Designing a nanobody against an MmcQ/YjbR family protein

The target is an MmcQ/YjbR family DNA-binding protein from Lactobacillaceae.

Target sequence: MTRGELFAYLLNTYNVTPEFMWKRHPKYAVFRHPDNKKWFALVMNVDPLKVGINDSPNNEIEVLDVKMNPEEISILQKAAGFKPAYHMNKEHWISIILDQFTLGKIIPLIANSFELTM

Starting nanobody, numbered sequentially along the chain: QVQLQESGGGLVQAGGSLRLSCAASGHTSSIRATGWFRQAPGKEREFVGAIFKLFGVKSYADSVKDRFTISRDNAKNTVYLEMNNLKPEDTAVYYCAAGIRVSRRYERPEAYAYWGQGTQVTVSS

Computed backbone of the complex, before any changes:
């Protein structure tokens, strides 16, 4: 799925919009709880090589970081399309290569991260 | 409660293939991981491989990597272990086990709450 599709989903479901907080990375988009301001999702455009992807035809790929239980991270990062967290703490966050997944696959990952950050 | 029953064990010649089944019954929706272990006489129980409900992730012991394949049929509540290119050192009683939580210690028997009775696999030279 694309970042635009993800942003639309987050607006419709969680009533949140992206925050752009890095001058050197103007497309890095943070999504936080309205109430407690904790981050539950981060969307980044990254060089595929920086997340260990050597065969991408694109100069940049979309990476979604979500919070997740460390036990689940240790298992899930073995699966295709999941990587050790880029930018965020690797013990509590996992990276998802966004174009490898449909919205239906992403929904439960976002919901879990949102709950963990309440 | 979860009940597990292995089947498909037997005698096979070296280089041969065998498929084990692990049929689950009872509260099968609580299963988060299914592991395969084996025990040869005089040895400790050894991890063979596991399959997780979490995105169907699979993990294998190095000694069986590329020879063994785990799969799951959710409609039958059954996990399979396909063993190819079998060797005499694969001779053991094979056990399936079910865990009700995700654990990074999944290679350890203690991560699993329920166990089958085991099925004998004997590989002759």
């Amino acid at each position: 799925m694309t970042r635009g599709e993800l942003f639309a989903y987050l607006l419709n479901t969680y009533n949140v919009t992206p925050e752009f907080m890095w001058k050197r990375h103007p497309k890095y988009a943070v999504f936080r709880h309205p109430d407690n301001k904790k981050w539950f999702a981060l969307v980044m455009n990254v060089d595929p090589l920086k997340v260990g992807i050597n065969d991408s035809p694109n100069n940049e790929i979309e990476v979604l970081d979500v919070k997740m239980n460390p036990e689940e991270i240790s298992i899930l990062q073995k699966a295709a399309g999941f990587k050790p967290a880029y930018h965020m703490n690797k013990e509590h966050w996992i990276s998802i290569i966004l174009d490898q997944f449909t919205l239906g696959k992403i929904i439960p990952l976002i919901a879990n991260s949102f709950e963990l950050t309440m | 409660q979860v009940q597990l029953q292995e089947s498909g064990g037997g005698l096979v010649q070296a280089g041969g293939s065998l498929r084990l089944s692990c049929a689950a019954s009872g509260h099968t929706s609580s299963i988060r991981a299914t592991g395969w272990f084996r025990q040869a006489p005089g040895k400790e129980r050894e991890f063979v491989g596991a399959i997780f409900k979490l995105f169907g992730v699979k993990s294998y012991a190095d000694s069986v990597k590329d020879r063994f394949t785990i799969s799951r049929d959710n409609a039958k509540n059954t996990v399979y272990l396909e063993m190819n290119n079998l060797k005499p050192e694969d001779t053991a009683v094979y056990y399936c086990a079910a865990g009700i939580r995700v654990s990074r210690r999944y290679e350890r028997p203690e991560a699993y709450a329920y166990w089958g009775q085991g099925t004998q696999v004997t590989v002759s030279s």

All structures here are predicted, and every statement about binding comes from a computed assessment of the interface, not from an experiment.

Trial 1 makes the change S103→D in CDR3, and the result is expected to be a weaker binder than the starting design, our initial template. The serine only grazes target E71 and I75, and the aspartate grazes just I75. Placing a negative charge near E71 may be the cost, which a new hydrogen bond from binder Y106 to target K78 does not offset. The template stays.

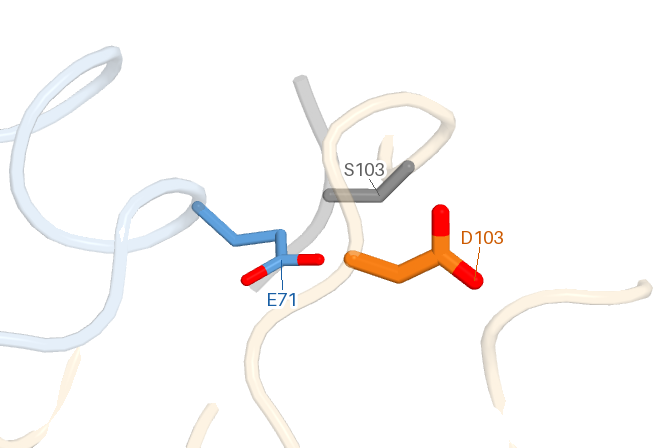
S103→D near target E71, with the old side chain in gray, the new one in orange and the target in blue. The close-ups each come from a single predicted structure, whose polar contacts are dashed; a bond that most other predictions lack is treated as absent in the text.

Trial 2 combines T28→V + V57→I and is strongly disfavored by the calculation. T28 in CDR1 has no lasting contact with the target, while V57 in CDR2 rests against target I75 and L76. The variant cannot be placed reliably on the target. An extra methyl group at 57 could crowd a close fit, but neither change is tested alone, and both are dropped.

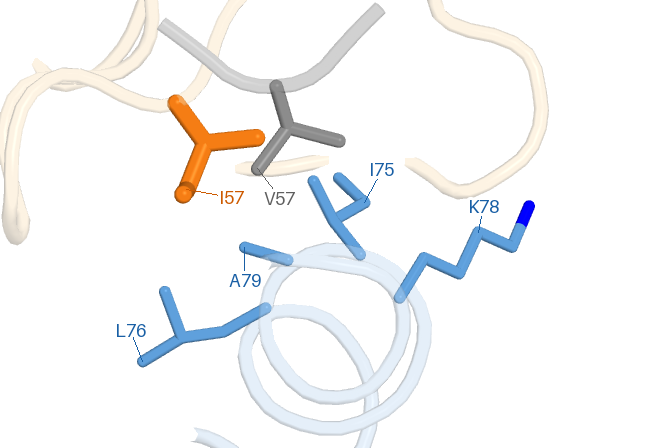
V57→I with target I75, L76, K78 and A79.

Trial 3, Y106→D, gives a design that is far less likely to bind, by the model. In the template, this CDR3 tyrosine lies against target I75 and K78. Aspartate might seem a good partner for the lysine, yet no dependable complex emerges. It probably cannot replace a broad ring covering the greasy isoleucine. Y106 is kept.

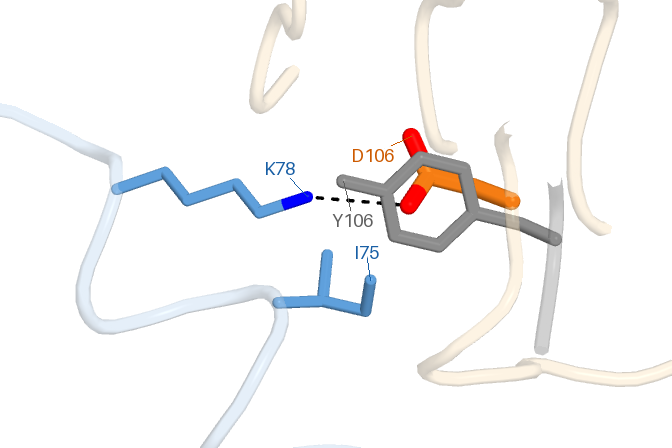
Y106→D with target I75 and K78.

Trial 4 tries F55→L in CDR2, and the calculation disfavors it. The phenylalanine touches target L76, F82, K105 and L109, whereas leucine retains only F82 and L109. The surroundings shift too. Binder L54 trades target E72 for M68 and L109, and binder R32 gains a salt bridge to E72, but binder R104 loses its salt bridge and backbone hydrogen bond to target E71. The penalty may come from this rearrangement as much as from the side chain itself. The template is unchanged.

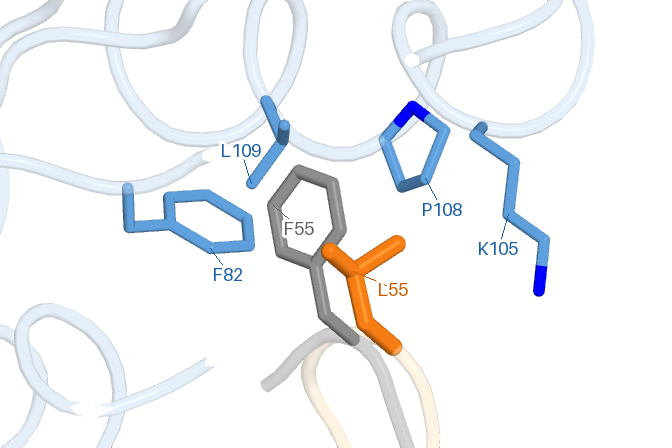
F55→L with target F82, K105, P108 and L109, the old binder overlaid on the new pose.

With F52→L + L54→N, trial 5 is expected to be a much weaker binder. In the template's CDR2, F52 meets target I75, and L54 meets target E72 and L76. The variant has no trustworthy placement. Shrinking one hydrophobic side chain and making the other polar plausibly undermines the cover over this target helix, though we cannot divide the blame. Neither change is kept.

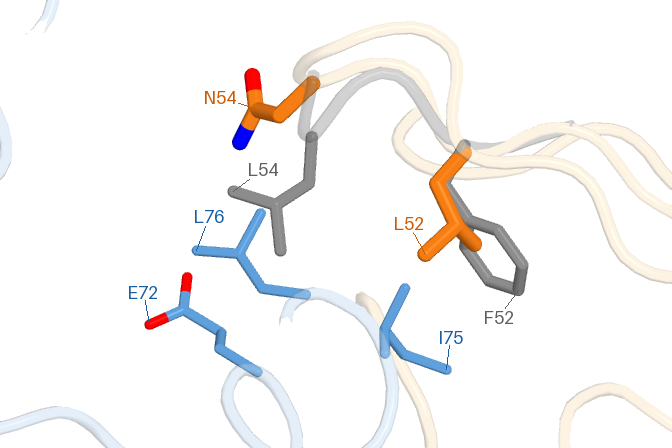
F52→L + L54→N with target E72, I75 and L76, the variant overlaid on the template's pose.

Trial 6 introduces R104→F in CDR3 and is favored by the calculation. The arginine lies against target E71, forming a salt bridge and a backbone hydrogen bond with it. Phenylalanine gives up both bonds and instead spreads across P70, E71 and S74 of the same helix. An exposed salt bridge competes with water and is often worth little, so a ring covering proline and its neighbors may be the better bargain. This design becomes the template.

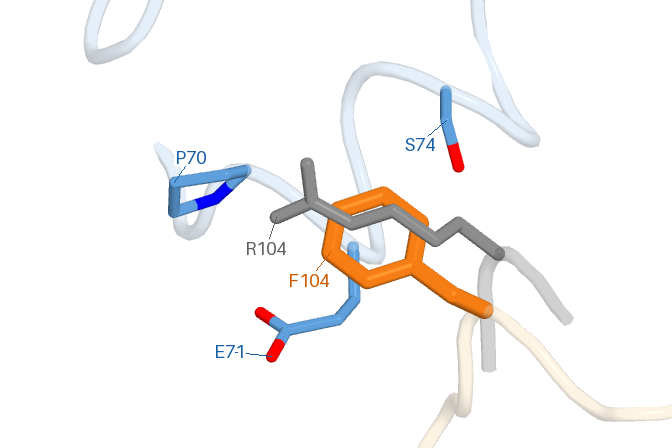
R104→F with target P70, E71 and S74.

In trial 7, G99→A + A113→D yields what is expected to be a stronger binder. Neither CDR3 position holds a steady contact with the target, before or after. Elsewhere, binder R32 gains a hydrogen bond to target N112, and binder L54 reaches M68 and N112. Meanwhile, binder L54 and V57 leave target L76, and F55 leaves L109. The effect seems indirect, perhaps through the shape of CDR3, and cannot be assigned to either change. Both enter the template.

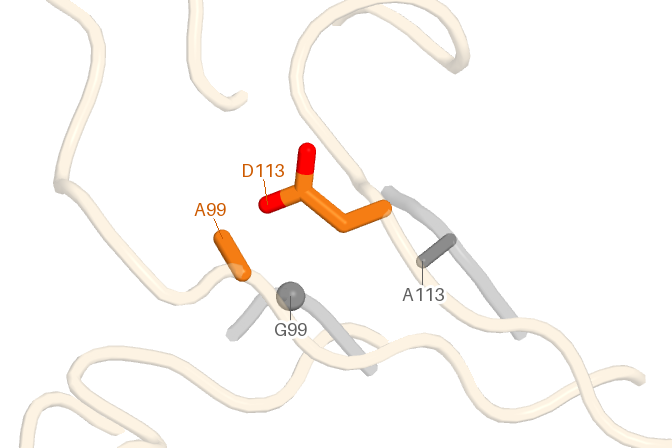
G99→A + A113→D, with no target residue close enough to be drawn.

Trial 8 tests K58→E, and the design is about as likely to bind as the template, by the model. Neither lysine nor glutamate at this CDR2 position engages the target, which may be why even a charge reversal matters so little. The template keeps K58.

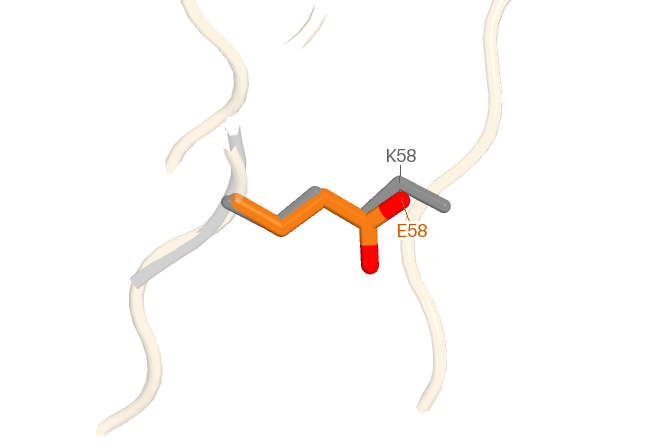
K58→E, with no target residue near enough to show.

Trial 9 pairs L54→N + S103→Y, and the calculation disfavors it heavily. In the template, L54 now sits among target M68, E72 and N112, while S103 only brushes target E71. No reliable complex is found. This repeats what happened with N54 in trial 5, suggesting that the site prefers leucine's nonpolar surface. Each time a second change is present, however, and here the bulky tyrosine could also interfere. Both are discarded.

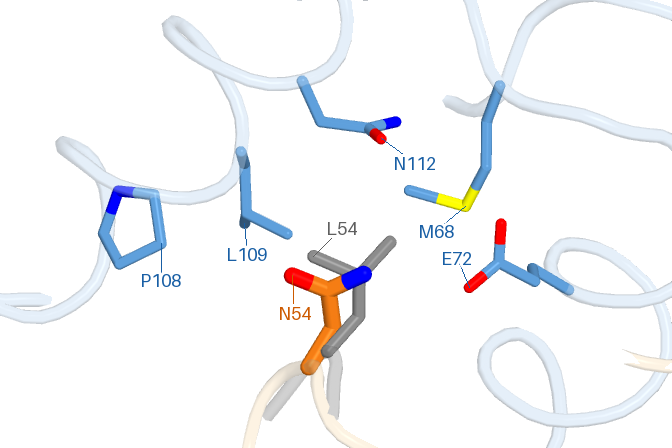
L54→N with target M68, E72, P108, L109 and N112, the variant overlaid on the template's pose.

Trial 10 makes the change V102→I in CDR3, and the design is expected to be a far weaker binder. Valine fits against target E71 and E72, but isoleucine holds only E71. Binder R32 loses its hydrogen bond to target N112, and binder L54 moves from M68 and N112 back to L76. Binder F55 regains target L109 and Y106 hydrogen bonds to K78, without making up the loss. One added methyl group appears enough to unseat the arrangement reached in trial 7. V102 stays.

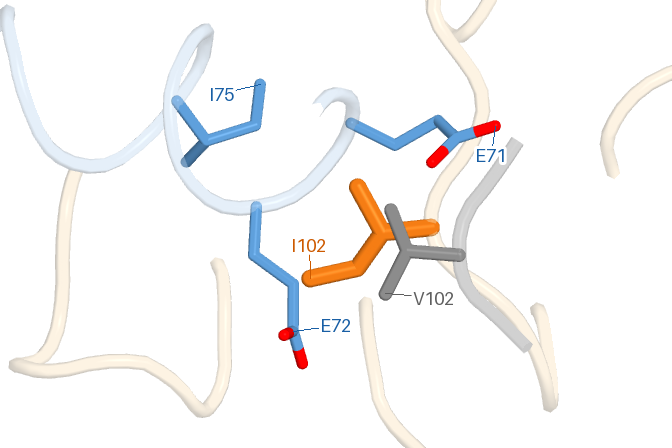
V102→I with target E71, E72 and I75.

After F52→R + F55→W in trial 11, the nanobody is much less likely to bind, by the model. Template F52 covers target I75, and F55 touches target L76, F82, F101 and K105. The variant finds no convincing position. Arginine would bring a charge to a hydrophobic contact, and tryptophan may be too large for its site, so either could be responsible. The template stands.

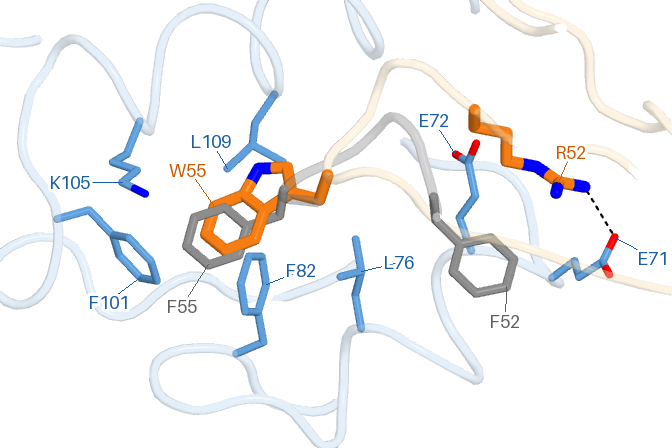
F52→R + F55→W with target E71, E72, L76, F82, F101, K105 and L109.

Trial 12, R101→H + Y106→F, is disfavored by the calculation. Binder R101 in CDR3 forms a salt bridge with target E71 in the current template, whereas the shorter, mostly neutral histidine makes no stable contact. Phenylalanine at 106 still meets target I75, as tyrosine does. The lost salt bridge is the more evident explanation, although the missing hydroxyl may contribute. Neither change goes forward.

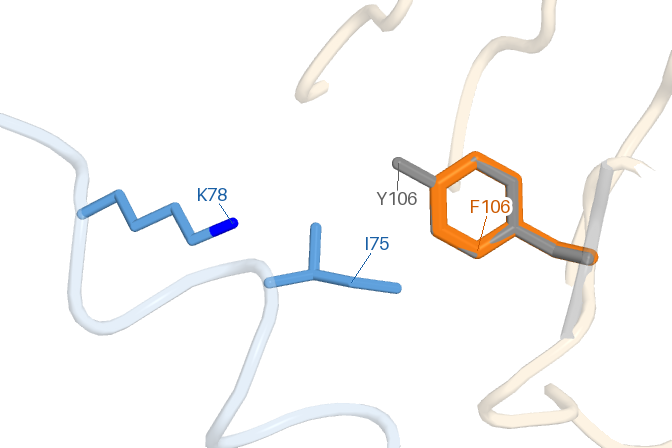
Y106→F with target I75 and K78.

Trial 13 joins R101→Y + V102→I, and a much weaker binder is expected. Tyrosine fails to replace the salt bridge to target E71, and I102 again loses target E72. As in trial 10, binder R32 and L54 let go of N112, and L54 slips from M68 to L76. Since V102→I alone already carries a large penalty, we learn little about the tyrosine. The template is retained.

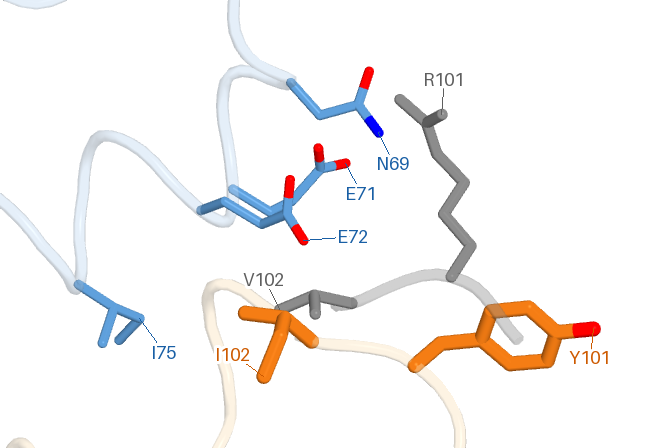
R101→Y + V102→I with target N69, E71, E72 and I75.

Trial 14 applies R101→K + F104→R, leaving the design less likely to bind, by the model. Lysine preserves the positive charge but not the salt bridge to target E71. R104 recovers its earlier bonds to E71, at the expense of the ring's contacts with target P70 and S74. Binder R32 also loses its bonds to target E72 and N112, and L54 shifts from M68 to L76. The outcome agrees with trial 6, though the lysine's share is unknown. Both changes are set aside.

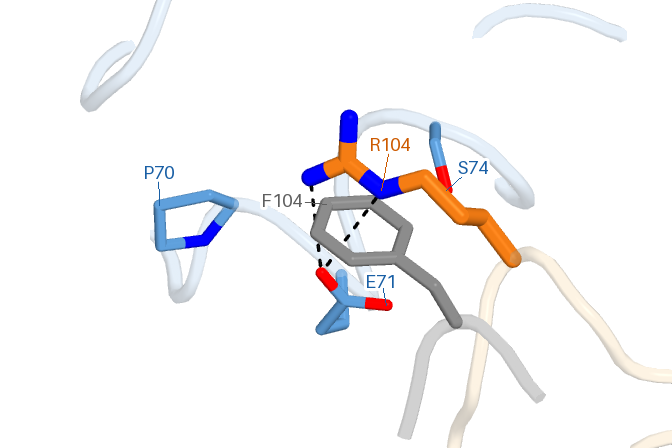
F104→R with target P70, E71 and S74.

In trial 15, F55→W + F104→S is sharply disfavored by the calculation. Serine is too small to reproduce the coverage of target P70, E71 and S74, and tryptophan adds bulk beside target L76, F82, F101 and K105. The model cannot settle on a complex. Both designs containing W55 behave this way, but each has another suspect change. The template remains as it is.

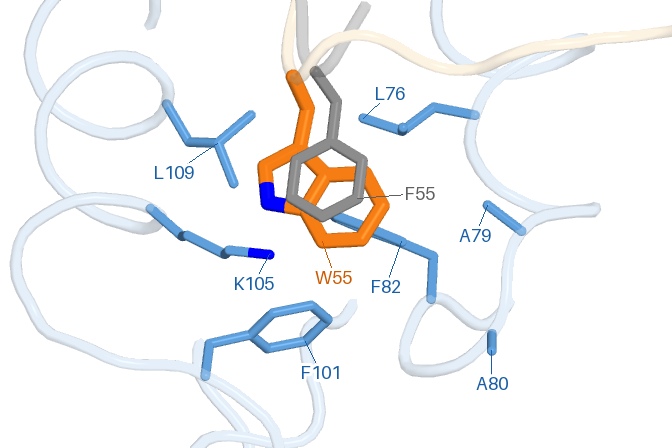
F55→W with target L76, A79, A80, F82, F101, K105 and L109.

Trial 16 makes R32→L + R101→S and is far less likely to bind, by the model. In the template, R32 of CDR1 forms a salt bridge with target E72 and a hydrogen bond with N112, while R101 pairs with target E71. Neither replacement can balance a glutamate's charge, and no credible placement results. The arginines seem important as a pair, though their separate contributions are unresolved. Both are kept.

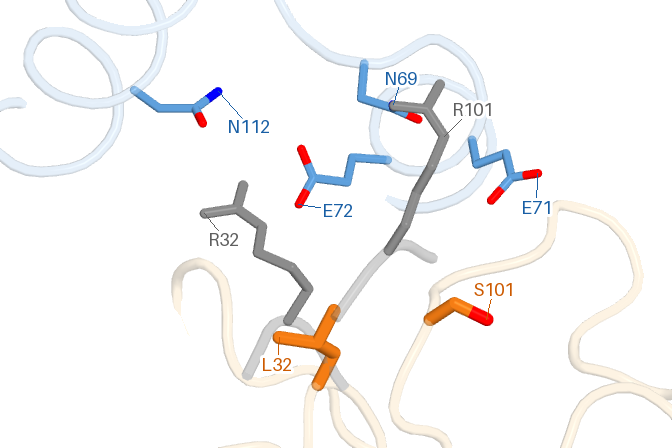
R32→L + R101→S with target N69, E71, E72 and N112.

Trial 17 combines F55→G + K58→E, and the design is expected to be a stronger binder. Glycine abandons the ring's contacts with target F82, F101 and K105 and only skims L76. In exchange, binder L54 gains target L109, and binder V57 regains L76. E58 stays clear of the target and made no appreciable difference alone in trial 8, so the glycine is the likely cause. Removing the side chain and freeing the backbone may let its neighbors settle closer, in a way that leucine at 55, tried on an earlier template, does not allow. Both changes are adopted.

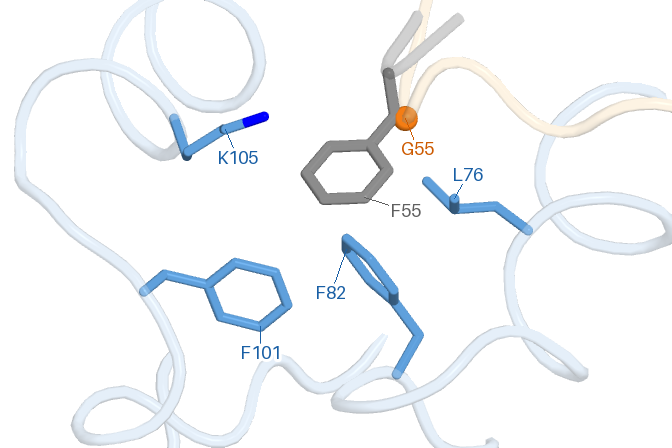
F55→G with target L76, F82, F101 and K105.

This last template is the best design overall. It carries F55→G + K58→E + G99→A + R104→F + A113→D, has a confidently modelled interface, and is expected to be a much stronger binder than the starting nanobody.

Final sequence: QVQLQESGGGLVQAGGSLRLSCAASGHTSSIRATGWFRQAPGKEREFVGAIFKLGGVESYADSVKDRFTISRDNAKNTVYLEMNNLKPEDTAVYYCAAAIRVSFRYERPEAYDYWGQGTQVTVSS

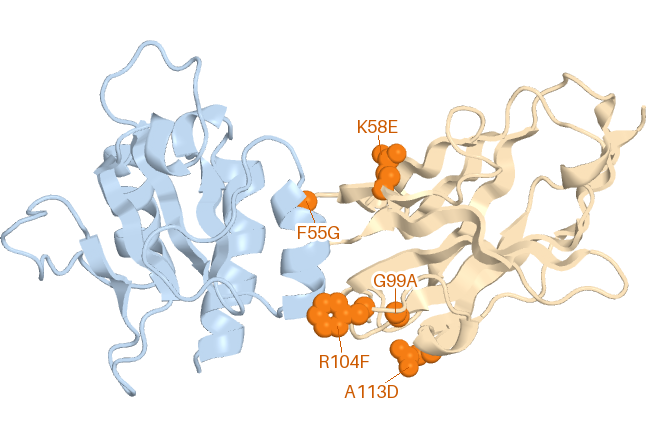
The whole final complex, with the target in pale blue, the binder in pale orange and the side chains that differ from the start as orange spheres.

For this target, the predictions favor hydrophobic cover over the helix running through P70 to L76. Binder F52, V57 and Y106 gather around target I75, with V57 also reaching L76. An aromatic ring at binder 104 covers target P70, E71 and S74, and a compact valine at 102 fits against E71 and E72. Binder L54 links target E72 and the loop residue M68 to L109 and N112 on a second helix, apparently helped by glycine at 55.

The favored designs also supply arginines for the target's glutamates: binder R101 for E71, and binder R32 for E72 and nearby N112. Away from the interface, A99 and D113 are favored together, while position 58 accepts either charge.

The predictions argue against aspartate at binder 103 or 106, isoleucine at 102, leucine at 55 and a return to arginine at 104. Less certainly, because the evidence comes from paired changes, they discourage asparagine at 54, tryptophan at 55, isoleucine at 57, serine at 104, and replacing F52, R32 or R101.